Q: The target is an aminotransferase class-III family protein from Mycobacterium: MIEADGLIARAAEYGRYLRARLDELAAEFPGLVLDVRGRGLMCAFSLPTTTDRDELIRRLWQRRVIVLPSGSDSVRFRPALTVSRAEIDEAAEAVRHAVEDLA

The starting nanobody, numbered sequentially along its chain, is: QVQLVESGGGLVQAGGSLRLSCAASGSTSSINFMGWYRQAPGKERELVAAILTRSNFRYYADSVKGRFTISRDNAKNTVYLQMNSLKPEDTAVYYCAADLSSDDYDYWGQGTQVTVSS

Folding the sequences together gives this model.
Amino acid sequence: MIEADGLIARAAEYGRYLRARLDELAAEFPGLVLDVRGRGLMCAFSLPTTTDRDELIRRLWQRRVIVLPSGSDSVRFRPALTVSRAEIDEAAEAVRHAVEDLA
Amino acid sequence: QVQLVESGGGLVQAGGSLRLSCAASGSTSSINFMGWYRQAPGKERELVAAILTRSNFRYYADSVKGRFTISRDNAKNTVYLQMNSLKPEDTAVYYCAADLSSDDYDYWGQGTQVTVSS
Repeated sequence: MIEADGLIARAAEYGRYLRARLDELAAEFPGLVLDVRGRGLMCAFSLPTTTDRDELIRRLWQRRVIVLPSGSDSVRFRPALTVSRAEIDEAAEAVRHAVEDLA
Repeated sequence: QVQLVESGGGLVQAGGSLRLSCAASGSTSSINFMGWYRQAPGKERELVAAILTRSNFRYYADSVKGRFTISRDNAKNTVYLQMNSLKPEDTAVYYCAADLSSDDYDYWGQGTQVTVSS
């Protein structure tokens, strides 16, 4: 019970951290990282086309960052409840590199 | 709506092999992701292998790379996990999961037990 409550609170905190890192990417790449949104660790964003979205997923999976397709042009995250800040930072950097390559 | 049914689990000696199956039924034409997760007692569920159905691009966790192979039979809407060189640490309940392009819900099977004895 207490451990589960602690994990839920931590997930909310780290979800806000992940969201903030994605918001930074949207500001950096306003034509590519679109519509950042999320609830807790379930964050998502869109790309301009389905082709860009599929290519982003492929590049992230090659870097061991698992995002899932959502709708026609979005990706969403599903990190473990025990995700670390370091893992979130690594995921955000992987997104940065992949988006730079789409340009 | 999609239903996922796993099969193929069981007890096997270390070094052995098993092949898991996950049959999808229902509105399967919009599935764009299928994957296998596992959960050992007292541990979090972890992604083991996954496939993007449009591109056939595949992912494997480092702990299973080279030993496990994910494959898909499009005609049967079935995903397989061929597990070779099994180790006791592979013991877990294995779950099939799918996501649809039409919604953001994760669909899960009920799981199949894999037990690897030494």

A: Every structure and binding outcome here comes from a model; none is measured.

Q: Would p.Phe33Ser, in the binder's CDR1, disrupt binding?

A: No, predicted binding is about the same. Neither version settles into a reliable pose, so there are no contacts to compare. The starting design remains the reference.

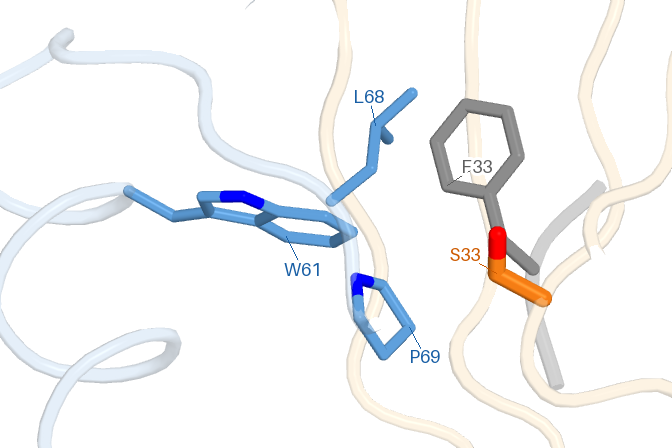
Binder p.Phe33Ser near target Trp61, Leu68 and Pro69, with the old side chain gray, the new one orange and target residues blue. The close-ups each come from a single predicted structure, whose polar contacts are dashed; the text follows the consensus of the predictions, so the two can differ.

Q: Does p.Phe57Val, in CDR2, make this a weaker binder?

A: Not weaker; far stronger, in the prediction. A well-defined pose emerges, with Val57 against the target's helical Arg58 and Trp61. The rigid phenyl ring may have been too bulky to let the loop settle there. This candidate becomes the reference.

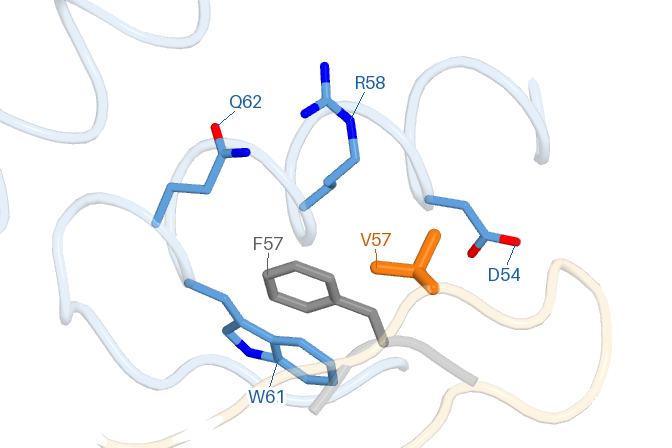
Binder p.Phe57Val with target Asp54, Arg58, Trp61 and Gln62.

Q: Up, down or flat: how does p.Tyr59Asp, in CDR2, affect binding?

A: Sharply down, the model says. Tyr59 rests on target Trp61 and Ile66, whereas aspartate leaves no dependable pose. A short, charged side chain is probably poor cover for these hydrophobic residues.

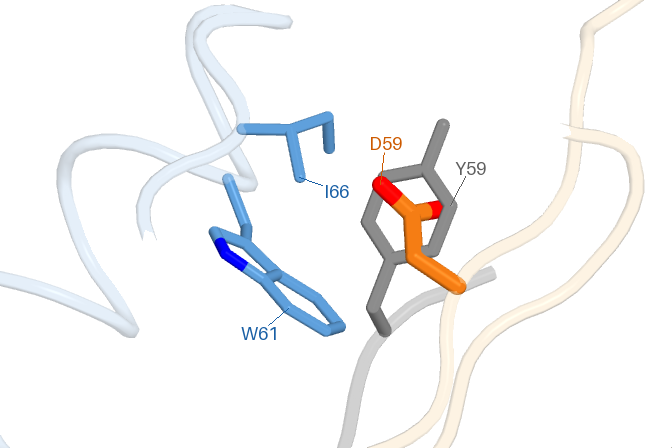
Binder p.Tyr59Asp with target Trp61 and Ile66.

Q: Does p.Tyr59Trp impair binding?

A: Yes, predicted binding is badly impaired. Tryptophan still touches target Trp61 and Ile66, but binder Ser55 loses its hydrogen bond and packing with target Asp54. The larger ring may push the loop out of place.

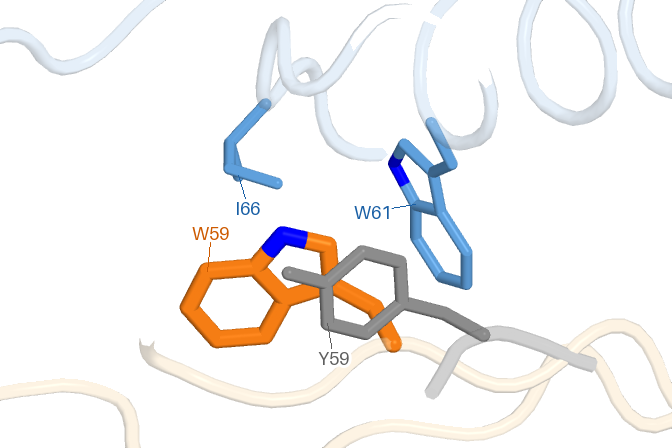
Binder p.Tyr59Trp with target Trp61 and Ile66.

Q: Does p.Leu52Asp, in CDR2, bind less well than the reference?

A: Yes, far less well in the model. Leu52 nestles among target Asp54, Ile57, Trp61 and Pro69, and aspartate yields no reliable pose. Burying a negative charge in a largely hydrophobic patch, beside another aspartate, is likely costly.

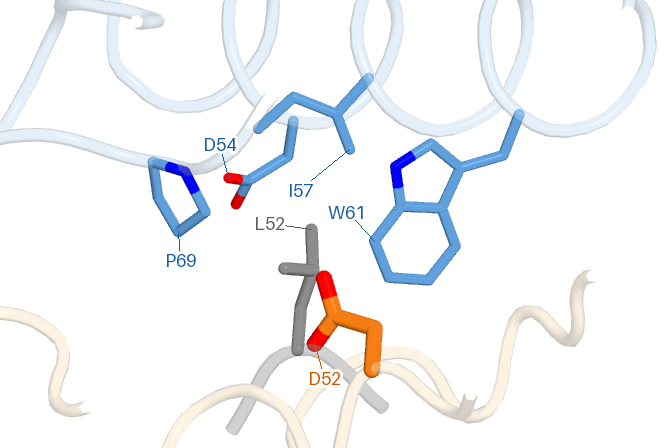
Binder p.Leu52Asp with target Asp54, Ile57, Trp61 and Pro69.

Q: Would p.Leu52Tyr disrupt binding?

A: Yes, severe disruption is predicted, again without a settled pose. Tyrosine offers plenty of nonpolar surface, so the space that leucine fills probably restricts size and shape too.

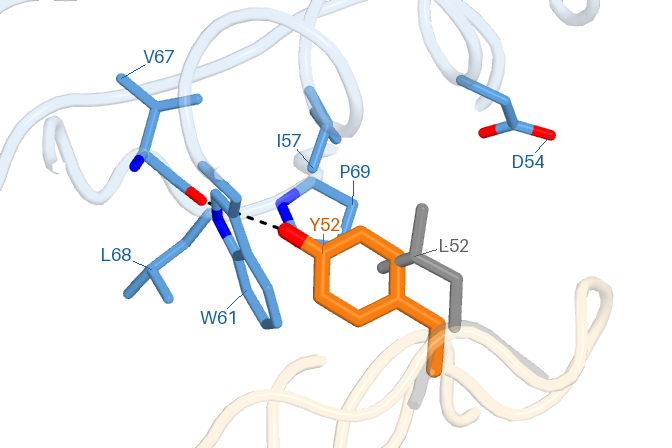
Binder p.Leu52Tyr with target Asp54, Ile57, Trp61, Val67, Leu68 and Pro69.

Q: Does p.Asp106Glu, in CDR3, weaken the binder?

A: No, it is predicted to strengthen it. Glutamate keeps the salt bridges to target Arg76 and Arg78 and adds packing against Arg78. Its extra methylene may let the charge reach both more comfortably. The mutation joins the reference.

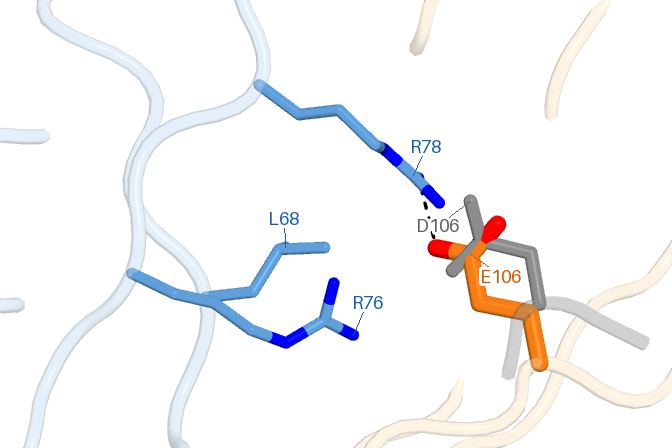
Binder p.Asp106Glu with target Leu68, Arg76 and Arg78.

Q: Up, down or flat for p.Tyr59Asp on this new reference?

A: Steeply down in the prediction, as before. Tyrosine's contacts with target Trp61 and Ile66 give way to an uncertain pose, so Glu106 apparently cannot compensate.

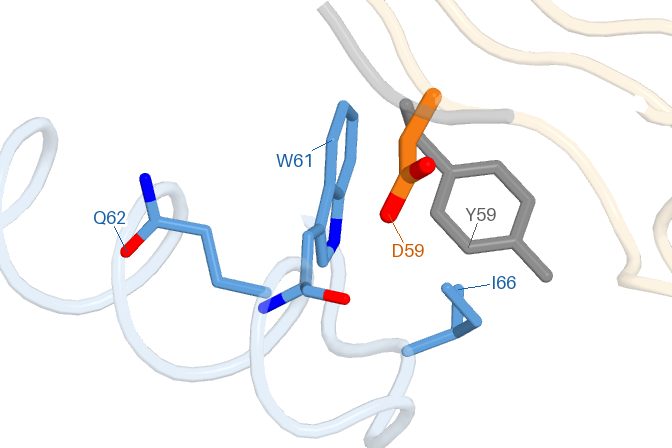
Binder p.Tyr59Asp with target Trp61, Gln62 and Ile66.

Q: Does p.Ser55Lys, in CDR2, impair binding?

A: Yes, heavily, according to the model. Lysine still touches target Asp54 and gains a salt bridge with target Glu55, while binder Glu44 hydrogen-bonds to the backbone of target Leu81. However, serine's hydrogen bond to target Asp54 disappears, as does packing by binder Leu52 on that residue and by Glu106 on target Arg78. A small hydroxyl seems to fit better than a long, charged chain.

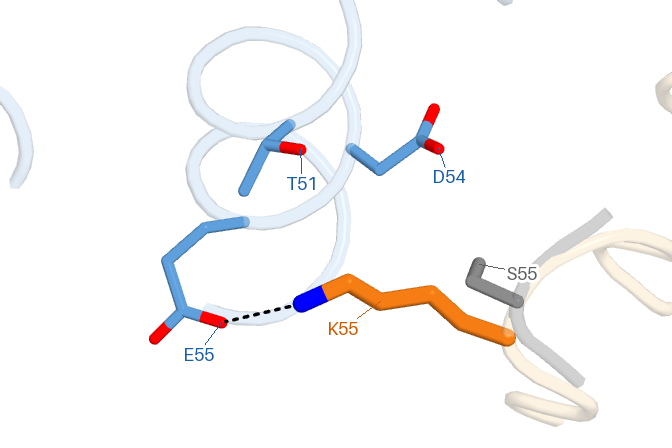
Binder p.Ser55Lys with target Thr51, Asp54 and Glu55.

Q: Does p.Val57Met bind less well than the reference?

A: No, about as well, by prediction. Methionine also lies against target Arg58 and Trp61. Binder Phe33 and Leu52 lose some packing, while gains elsewhere, including a salt bridge from binder Asp104 to target Arg37, may offset that. Flexible methionine seems to fit where phenylalanine did not, but Val57 stays.

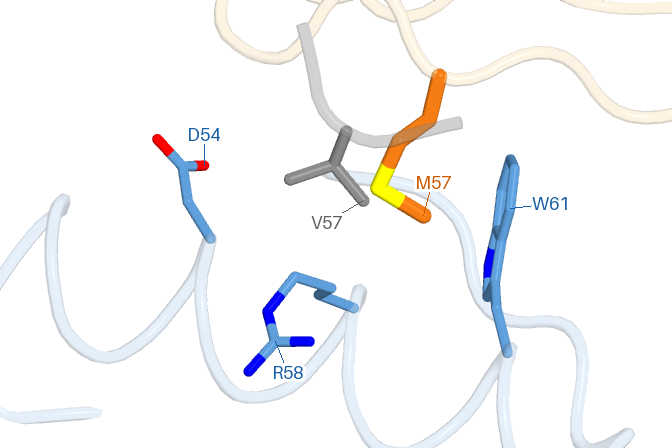
Binder p.Val57Met with target Asp54, Arg58 and Trp61.

Q: Would p.Thr28Ile, in CDR1, disrupt binding?

A: No, modelled binding looks undisturbed. Neither residue makes lasting contact with the target, and binder Glu106 loses its packing on target Arg78 at no evident cost. Thr28 stays.

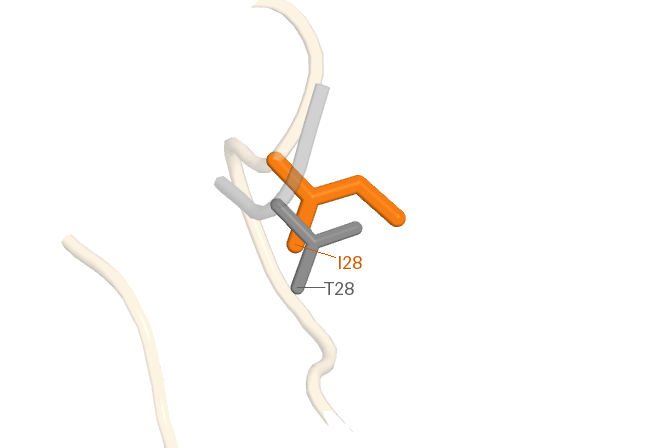
Binder p.Thr28Ile, with no target residue close enough to draw.

Q: Does p.Leu52Met make a weaker binder?

A: Yes, a weaker one is predicted, though the drop is smaller than with aspartate or tyrosine. Methionine touches the same target residues, Asp54, Ile57, Trp61 and Pro69, but binder Ser55 loses its hydrogen bond to target Asp54. Leucine's branched shape may position the loop more precisely.

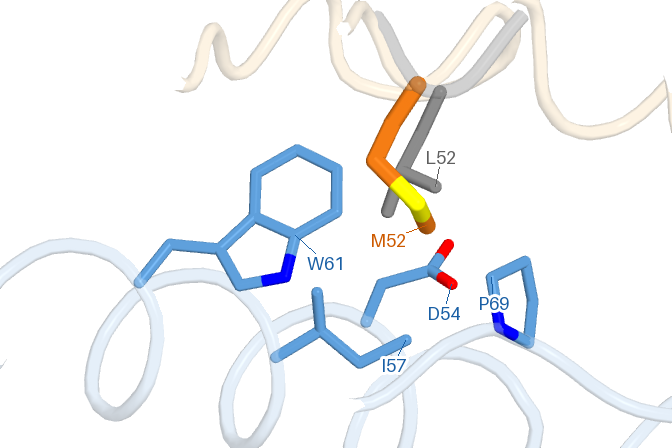
Binder p.Leu52Met with target Asp54, Ile57, Trp61 and Pro69.

Q: Up, down or flat for p.Ser101Lys, in CDR3?

A: Flat, as computed. Serine only grazes target Gly71, while lysine lies against it and forms a backbone-to-backbone hydrogen bond. The contacts don't explain why this brings no gain. Ser101 stays.

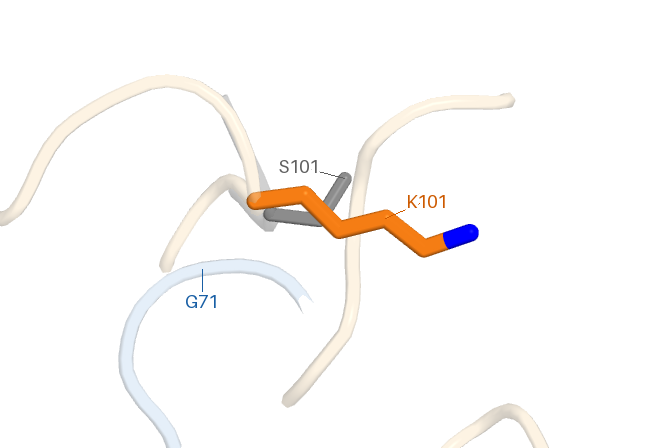
Binder p.Ser101Lys with target Gly71.

Q: Does p.Phe33Ser impair binding on the current reference?

A: No, predicted binding is left essentially intact. Phenylalanine touches target Trp61, Leu68 and Pro69, and serine keeps only Pro69. Binder Leu52 and Ser55 also lose hold of target Asp54, while binder Glu44 gains contact with target Ala80. These changes don't explain the tolerance, and they caution against blaming earlier drops on Ser55's hydrogen bond alone. Phe33 stays.

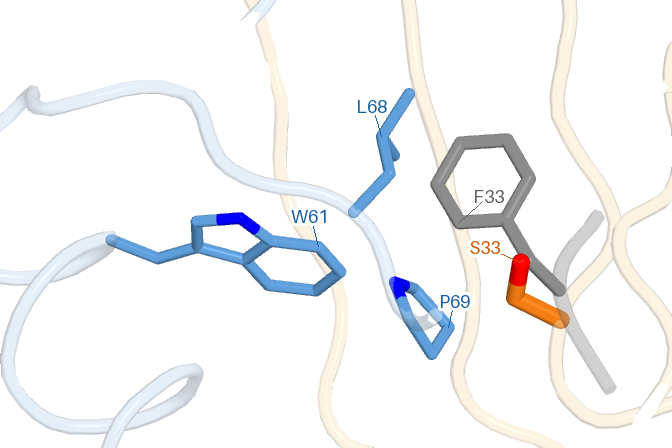
Binder p.Phe33Ser with target Trp61, Leu68 and Pro69.

Q: Does p.Asp104Tyr, in CDR3, bind less well than the reference?

A: Yes, less well in the model. Aspartate hydrogen-bonds to target Ser70 and makes a salt bridge and packing contact with target Arg76; tyrosine merely brushes Ser70. Binder Ser55 also lets go of target Asp54, and Glu106 loses packing on target Arg78. This polar spot probably prefers a compact acid to a neutral ring.

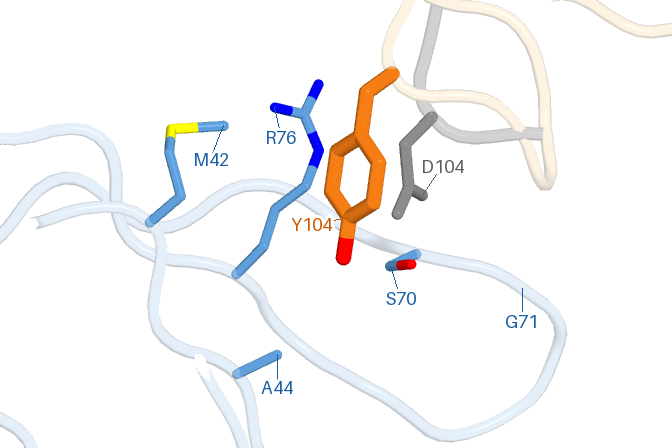
Binder p.Asp104Tyr with target Met42, Ala44, Ser70, Gly71 and Arg76.

Q: Would p.Tyr59Leu disrupt binding?

A: Yes, predicted binding falls, though less than with aspartate or tryptophan. Leucine keeps target Trp61 but trades Ile66 for Arg58. Binder Phe33, Leu52 and Val57 all lose contact with target Trp61, while binder Leu47 gains it. Tyrosine may be just the size to keep that cluster organized.

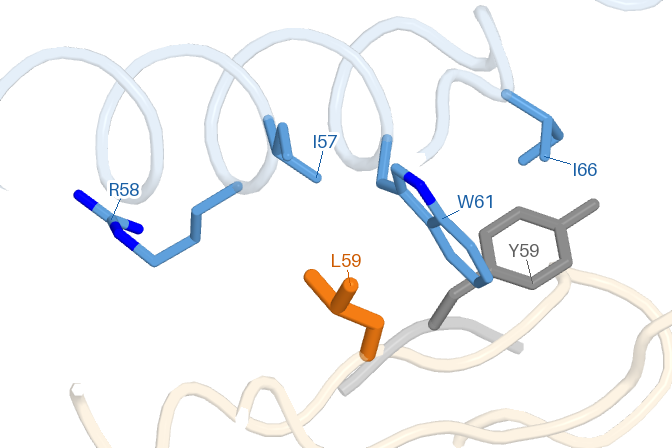
Binder p.Tyr59Leu with target Ile57, Arg58, Trp61 and Ile66.

Q: Does p.Ser55Asp weaken the binder?

A: Yes, it is predicted to be much weaker. Serine's hydrogen bond and packing with target Asp54 give way to a glancing contact with target Arg58, plausibly because the two aspartates repel. Binder Arg54 ends up near the like-charged target Arg53, and binder Phe33, Leu52 and Arg54 each lose some packing. New contacts from binder Asn32 and Asp99 don't make up for it.

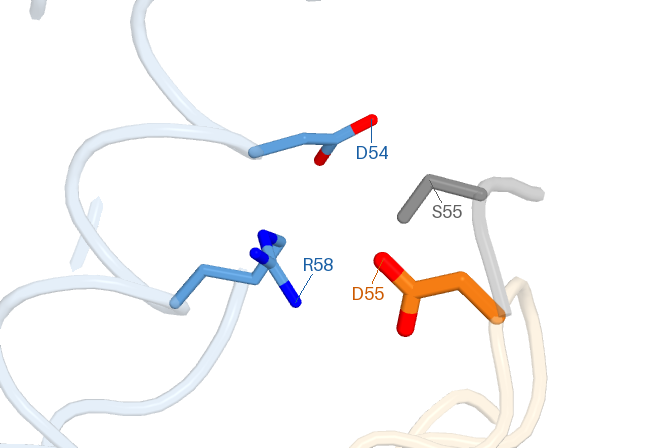
Binder p.Ser55Asp with target Asp54 and Arg58.

Q: Up, down or flat for p.Asp99Ile, in CDR3?

A: Up, the model says. Aspartate's salt bridge with target Arg76 is exchanged for isoleucine packing on target Leu68, and binder Glu106 loses its packing on target Arg78. With Glu106 already pairing with Arg76, covering a hydrophobic strand residue may be worth more than another acid. This candidate becomes the reference.

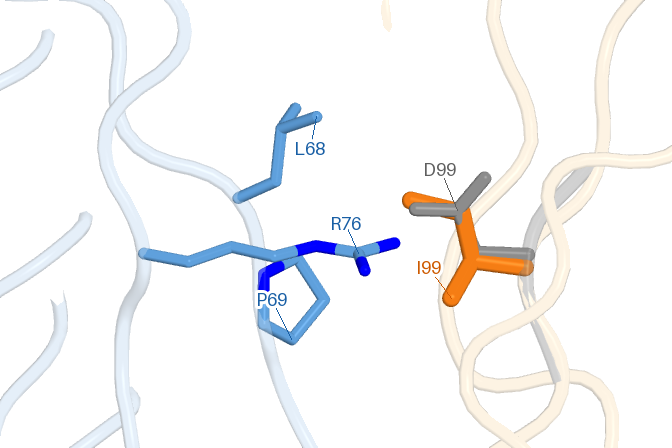
Binder p.Asp99Ile with target Leu68, Pro69 and Arg76.

Q: Which design comes out best overall?

A: The one carrying p.Phe57Val + p.Asp99Ile + p.Asp106Glu, which has a confidently modelled interface and is predicted to bind far better than the start: QVQLVESGGGLVQAGGSLRLSCAASGSTSSINFMGWYRQAPGKERELVAAILTRSNVRYYADSVKGRFTISRDNAKNTVYLQMNSLKPEDTAVYYCAAILSSDDYEYWGQGTQVTVSS

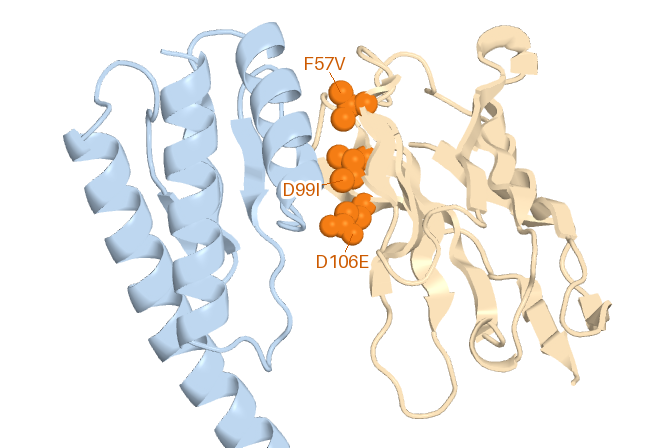
The whole final complex, with the target pale blue, the binder pale orange and the side chains that differ from the start as orange spheres.

Q: What does this target want from a binder?

A: The predictions favor closely fitted packing around target Trp61. That means leucine at binder position 52, also reaching target Ile57 and Pro69; valine or methionine at 57, against target Arg58; and tyrosine at 59, extending to target Ile66. Isoleucine at binder position 99 adds cover for target Leu68.

Around that core, they favor a small hydroxyl at binder position 55 for target Asp54, aspartate at 104 for hydrogen bonds with target Ser70 and Gly71, and glutamate at 106 for target Arg76 and Arg78. Binder Arg54 and Asp62 also form salt bridges, with target Asp54 and Arg64 respectively, though neither is varied here. Binder positions 28, 33 and 101 tolerate the substitutions tried.

The predictions argue against aspartate or larger rings at binder positions 52 and 59, either charge at 55, phenylalanine at 57 and tyrosine at 104. Even methionine at 52 or leucine at 59 lowers predicted binding, so shape appears to matter as well as hydrophobicity.